# Fitting a nanobody to a Tox-ART-HYD1 domain

An arginine on a target loop lies at the heart of this site, surrounded by aromatic, polar and acidic side chains from the binder. The target is a Tox-ART-HYD1 domain-containing protein from Gammaproteobacteria, and the binder is a nanobody. All structures and outcomes here come from computed predictions, not measurements.

Target sequence: MSCTRVRHYTNRKGSTAIKESGMIKAQDNNRFYVELANKKPLNQLEAETKYRIKEGRGRDYVETDVPTELLEWKVNPAYHTKELTVKGDVFLKNPEIIQRK

Starting nanobody: QVQLAETGGGLVQPGGARTLSCAASESISSIDWMGWYRQAPGKPRELVAEITRGGRTNYGDSLKGRFTISRDNAANTVNLQMNNLAPEDTALYYCNALQNDGTDRKDYWGQGTQVTVSS

Here is the predicted structure of the unmutated complex.
């Protein structure tokens, strides 16, 4: 099974919940948003601006290996951007959970 | 369900100014990002300006300095002040509202208001 290392930005409540459960849970659309963990993580302001996420949700991040077949790039035609998603709930594999000041 | 209504478009001479306004059906304090995009014929839609619930702003690369986005909580609007308009600013301007918590994303768009800068 091929795995890809991804990074998920979240707030403290989210990173704590992920640490306690050992998994990242998908939401209403059965997906969660990630980036490839092949470059330096963005700081909070950069992440929130780049991915247009709610203020505070760029504070912490979780890195994990996920099955590559669960990854889906989606083009957002309104913004002309590519967005990387993971389908479904994922148990953490080789995780790094970073809770930032 | 957020509904957005743009006003303020029209014909303007080069060098002129115009303010666009976007009224929202819900309190703008409950919306994570609001902003303005534009689309000229034959071109992709591009970011003009956006503002967070907390007042942080971001501008399209070529537009910073001429355009200013602001919130008006009393009017429940997000406004775009456009100065020193040029023919290349001719476009349909759309208001956007975004609720995005990093796992769920809900986008709302207005119907657009035309700004035409004629020589």

Numbering runs sequentially along each chain, not by an antibody scheme. Every mutation is in the binder and is judged against the working design, the best so far.

## Trial 1

In CDR3, D101 rests against target R57. What happens to predicted binding with D101->N?

It likely stays put, so D101 remains. Asparagine keeps the contact and adds a backbone hydrogen bond to target R57, suggesting that the charge is dispensable here.

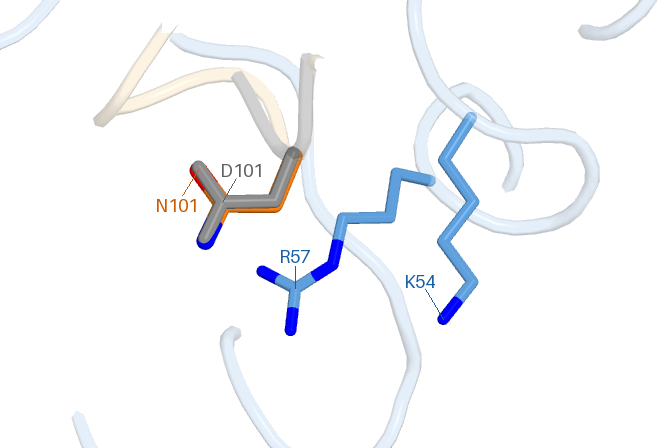
D101->N near target K54 and R57, with the old side chain gray, the new one orange and target residues blue. Here and below, any dashes link polar atoms that lie close in one sampled model; only those that persist from model to model count as bonds in the text.

## Trial 2

D101 touches target R57, and R105, also in CDR3, forms a salt bridge with target E83. Would D101->W with R105->V be predicted to bind weaker or stronger?

Far weaker, most likely, and the pair is dropped. No reliable pose emerges. Valine cannot form the salt bridge, but the bulky tryptophan may also be responsible.

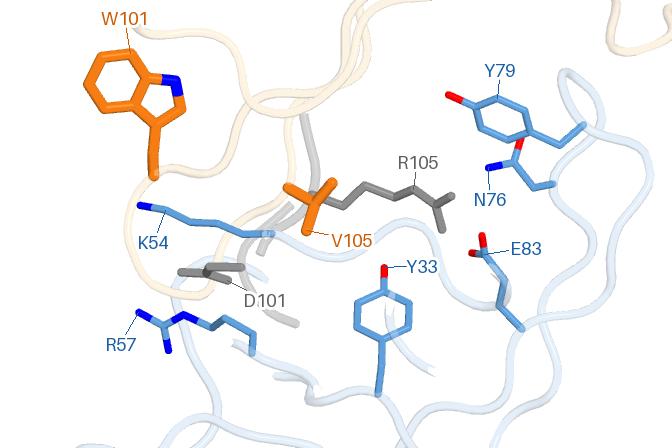
R105->V and D101->W near target R57 and E83.

## Trial 3

R105 pairs with target E83. Can you say whether R105->K tends to improve or spoil modelled binding?

It tends to improve it, and K105 joins the working design. Lysine keeps the salt bridge and also lies against target Y33, perhaps because its slimmer tip fits better.

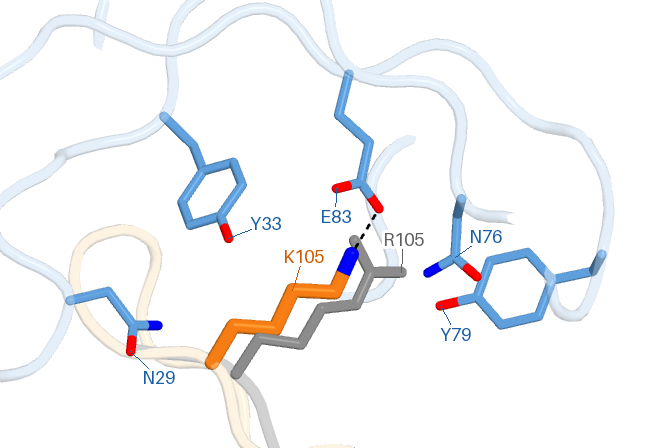
R105->K near target Y33 and E83.

## Trial 4

In CDR1, D32 leans on target K54. Up, down or flat: how does D32->Y affect predicted binding?

Sharply down, so D32 stays. The model cannot place this variant with confidence, and the old contact alone does not explain why.

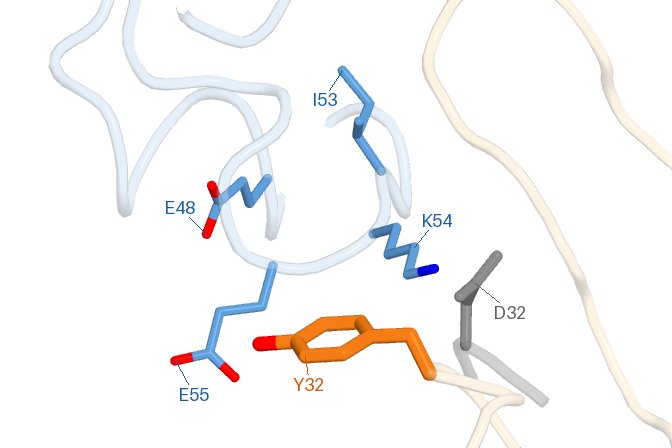
D32->Y near target I53, K54 and E55.

## Trial 5

D32 touches target K54, and CDR2's R56 meets target L45, E48 and E55. D101 contacts target R57, and K105 meets target Y33 and E83. What happens to predicted binding with D32->S, R56->K, D101->R and K105->Y?

It likely falls steeply, and none is kept. The pose becomes uncertain. Placing arginine beside target R57 and losing the bridge to target E83 are plausible causes, though neither is isolated.

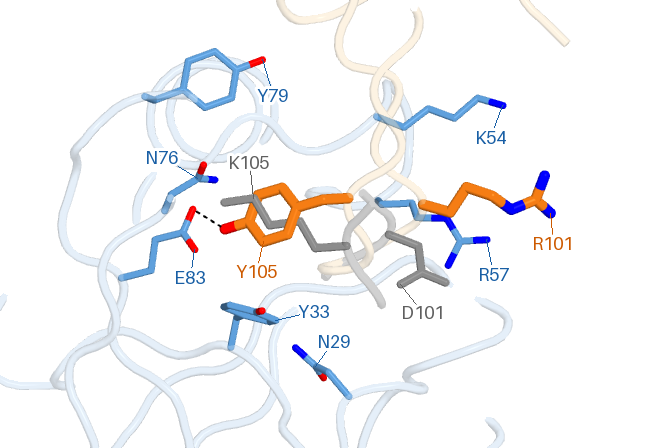
K105->Y and D101->R near target Y33, R57 and E83.

## Trial 6

CDR2's T52 hydrogen-bonds to target E55. In CDR3, T103 touches target Q27 and F32, D104 touches target Q27 and D28, and K105 pairs with target E83. Would T52->Y, T103->N, D104->Y and K105->N together be expected to bind weaker or stronger?

Much weaker, most likely, so all are discarded. No dependable pose results. The charge at 105 is lost again, but the other mutations cloud the cause.

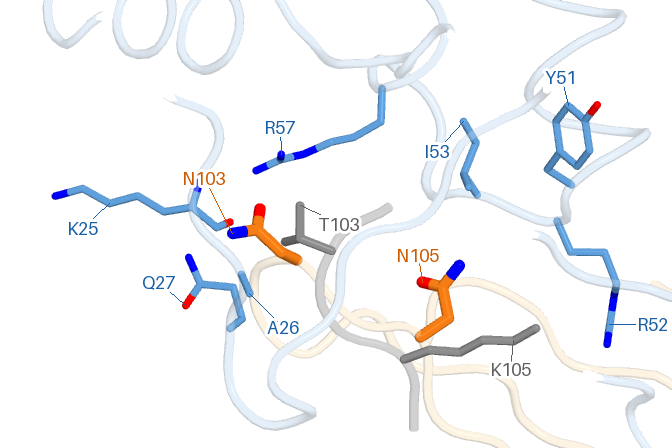
T103->N and K105->N with target K25, A26 and Q27.

## Trial 7

CDR2's R53 sits near the like-charged target K54, and CDR3's N96 hydrogen-bonds to target R52. Do R53->K and N96->D tend to improve or spoil modelled binding?

They tend to spoil it and are dropped. K53 still faces a like charge, while D96 gains a salt bridge with target R52. That arginine already pairs with binder E50, so another buried acid may cost more than it returns, though either mutation could be responsible.

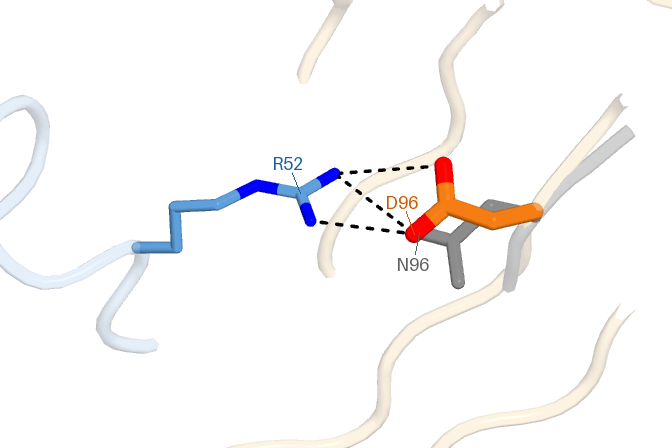
N96->D beside target R52.

## Trial 8

CDR3's N100 hydrogen-bonds to the backbone of target Y51, R52 and K54, and touches target I53. Up, down or flat: how does N100->E affect predicted binding?

Far down, so N100 stays. The variant has no convincing pose. Glutamate is longer and cannot donate side-chain hydrogen bonds, which probably suits this stretch of backbone poorly.

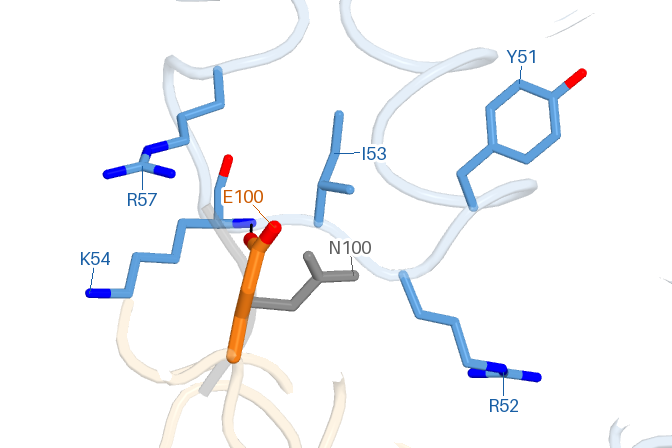
N100->E near target Y51, R52, I53 and K54.

## Trial 9

The backbone of CDR2's G54 hydrogen-bonds to target E55, and that of CDR3's G102 to target Y33. What happens to predicted binding with G54->R and G102->W?

It likely rises greatly, and both enter the working design. The backbone bonds survive. R54 lies against target E55, and W102 nestles among target H8, Y9, Y33, V34, Y51 and I53. Binder D101 gains a salt bridge to target R57, while binder R56 trades its bridge to target E55 for a hydrogen bond to target T49. Filling the largely aromatic pocket is an attractive explanation, but neither mutation is tested alone.

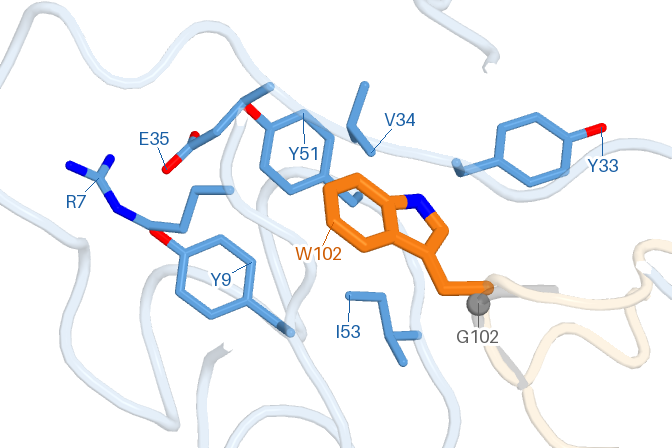
G102->W among target Y9, Y33, V34, Y51 and I53.

## Trial 10

D32 touches target K54, and R53 holds a like charge near it. Would D32->W with R53->Q be predicted to bind weaker or stronger?

Probably neither, so the working design stands. W32 rests on target K54, and Q53 only grazes target K54 and E55. Elsewhere, binder K106 gains a salt bridge to target D28, and binder W33 loses a hydrogen bond to target R52's backbone. Since tryptophan is tolerated in this setting, bulk alone seems unlikely to explain the D32->Y result.

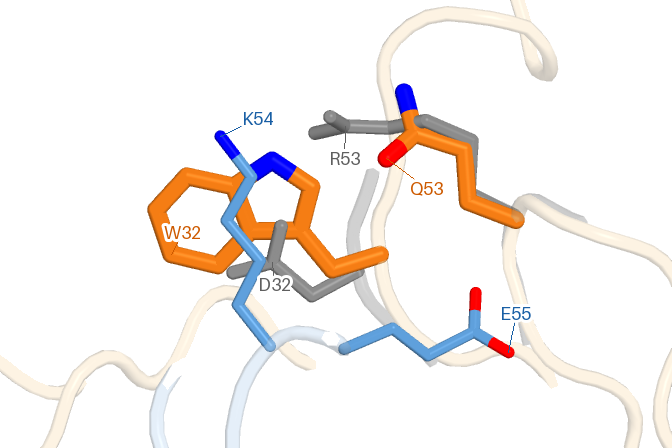
R53->Q and D32->W near target K54 and E55.

## Trial 11

N100 bonds to the backbone around target R52, and W102 fills the aromatic pocket. Do N100->T and W102->Y tend to improve or spoil modelled binding?

They tend to spoil it badly, and neither is kept. The binder's placement becomes doubtful. Threonine may fall short of the backbone, tyrosine may underfill the pocket, or both.

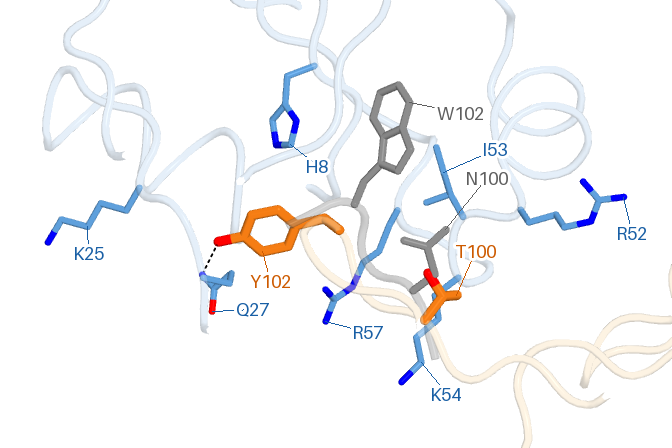
W102->Y and N100->T near target H8, R52 and I53.

## Trial 12

D32 touches target K54, and W33 contacts target T49, R52 and I53. CDR2's E50 pairs with target R52, and T52 bonds to target E55. Up, down or flat: how do D32->G, W33->I, E50->N and T52->S affect predicted binding?

Steeply down, and the set is discarded. No credible pose remains. Target R52 loses both an aromatic neighbour and a countercharge, a plausible but unisolated cause.

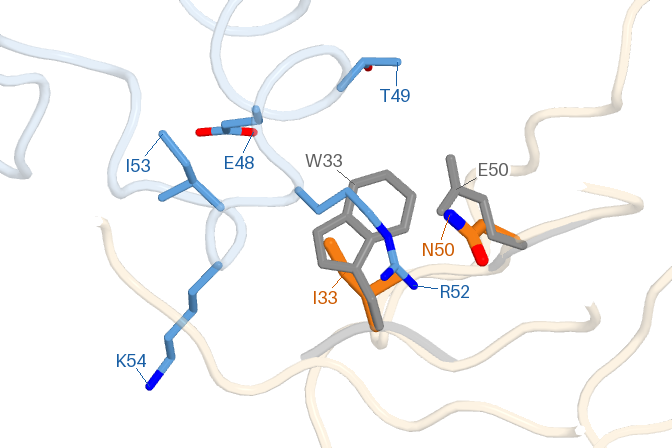
W33->I and E50->N near target T49, R52 and I53.

## Trial 13

N100 still bonds to the backbone of target Y51, R52 and K54. What happens to predicted binding with N100->E now that R54 and W102 are present?

It likely plunges again, so N100 stays. The pose is unreliable, suggesting that the added contacts cannot make up for losing the amide.

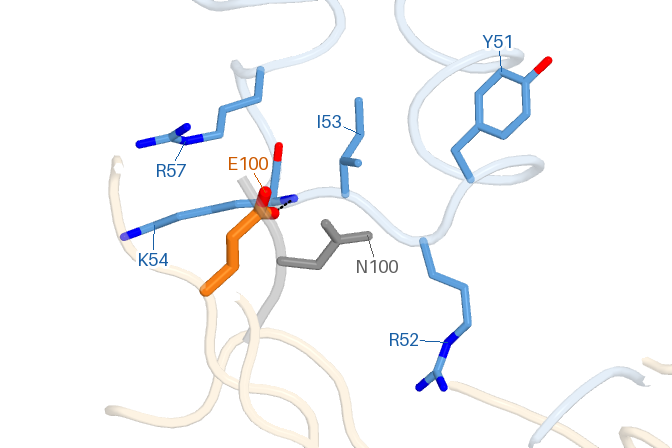
N100->E beside target Y51, R52 and K54.

## Trial 14

N100 holds those same backbone bonds. Would N100->Y be expected to bind weaker or stronger?

Far weaker, most likely, and it is dropped. Tyrosine bonds to target R52's backbone and touches target I53 and K54, but loses the bonds to target Y51 and K54. Binder D101 leaves target R57, and binder W102 leaves target H8. Despite new contacts with target E48 and D28, the ring seems to unsettle CDR3.

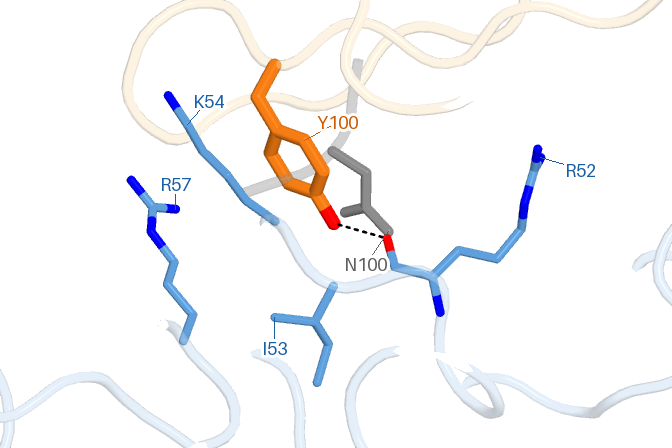
N100->Y near target R52, I53, K54 and R57.

## Trial 15

D32 touches target K54, N100 bonds to the target backbone, D101 pairs with target R57, and W102 occupies the pocket. Do D32->Q, N100->Q, D101->F and W102->Y tend to improve or spoil modelled binding?

They tend to spoil it severely, and none is kept. No trustworthy pose appears. Glutamine's longer amide may be misplaced at 100, but the other mutations prevent a verdict.

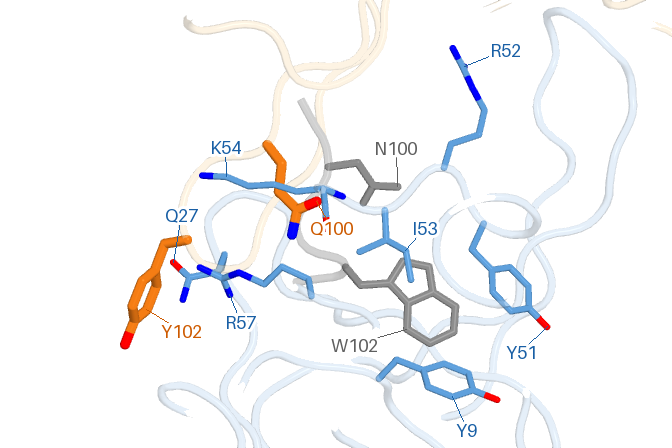
W102->Y and N100->Q near target Y9, Y51 and R52.

## Trial 16

D32 touches target K54, and CDR3's L98 lies against target R52. T103 and D104 touch target Q27, with D104 near the like-charged target D28. Up, down or flat: how do D32->E, L98->F, T103->N and D104->V affect predicted binding?

Far down, so all are discarded. The model finds no firm placement. Phenylalanine might crowd target R52, but no single cause can be picked out.

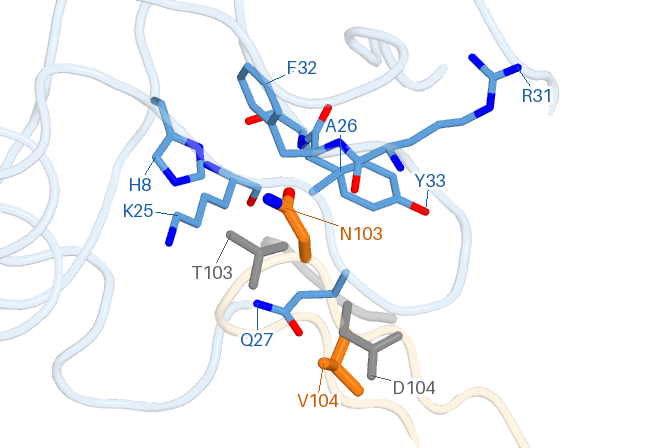
T103->N and D104->V near target A26, Q27 and F32.

## Trial 17

In CDR3, Q99 and K106 make no steady target contact, D101 pairs with target R57, and T103 touches target Q27. What happens to predicted binding with Q99->Y, D101->N, T103->S and K106->Y?

It likely goes up, and all are kept. Y106 hydrogen-bonds to target D28, while Y99 makes no lasting contact. N101 and S103 keep their partners, though the salt bridge goes. Binder D104 gains a hydrogen bond to target D28's backbone, and binder D107 gains one to target Y79. The loop may be better seated, but no mutation can take sole credit.

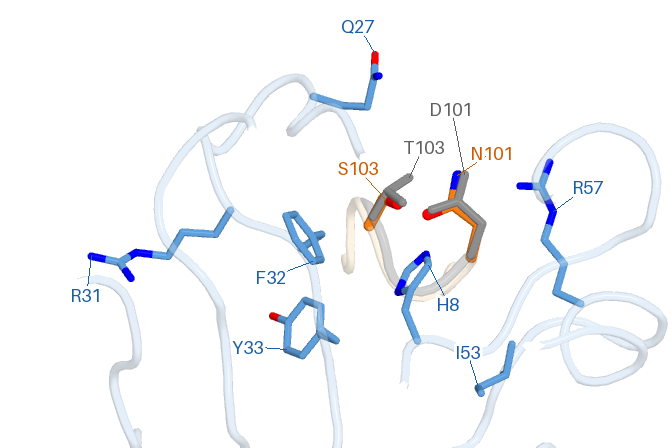
T103->S and D101->N near target Q27 and R57.

## What this target wants

The best design carries G54->R, Q99->Y, D101->N, G102->W, T103->S, R105->K and K106->Y. Its modelled interface is confident, and it is predicted to bind far better than the start.

Final nanobody: QVQLAETGGGLVQPGGARTLSCAASESISSIDWMGWYRQAPGKPRELVAEITRRGRTNYGDSLKGRFTISRDNAANTVNLQMNNLAPEDTALYYCNALYNNWSDKYDYWGQGTQVTVSS

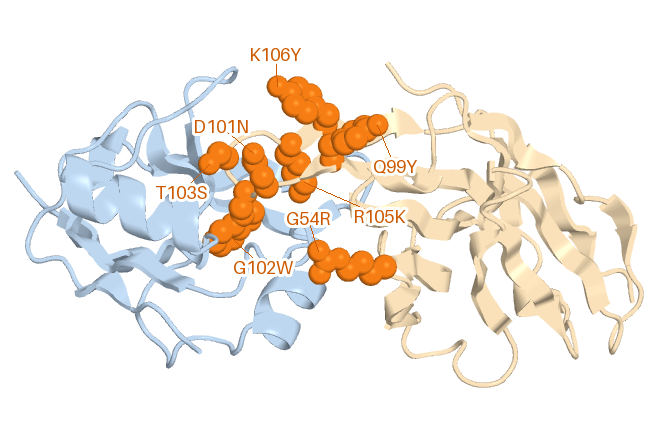
The final complex, with the target pale blue, the binder pale orange and side chains that differ from the start as orange spheres.

The predictions favor keeping target R52 enclosed by binder W33, Y37, E50, N96 and L98, a mix of rings, one acid, a neutral amide and an aliphatic chain. They favor asparagine at binder 100 for the neighbouring target backbone, and lysine at 105 for target E83 and Y33. Tryptophan at 102 for the aromatic pocket and arginine at 54 against target E55 are favored as a pair. Binder 101 accepts aspartate or asparagine, and Y106 reaches target D28 as part of a favored set.

The predictions argue most clearly against glutamate or tyrosine at binder 100 and tyrosine at 32. On evidence from combined mutations only, they also discourage uncharged residues at 105, large ones at 101, tyrosine at 102 and an extra acid at 96.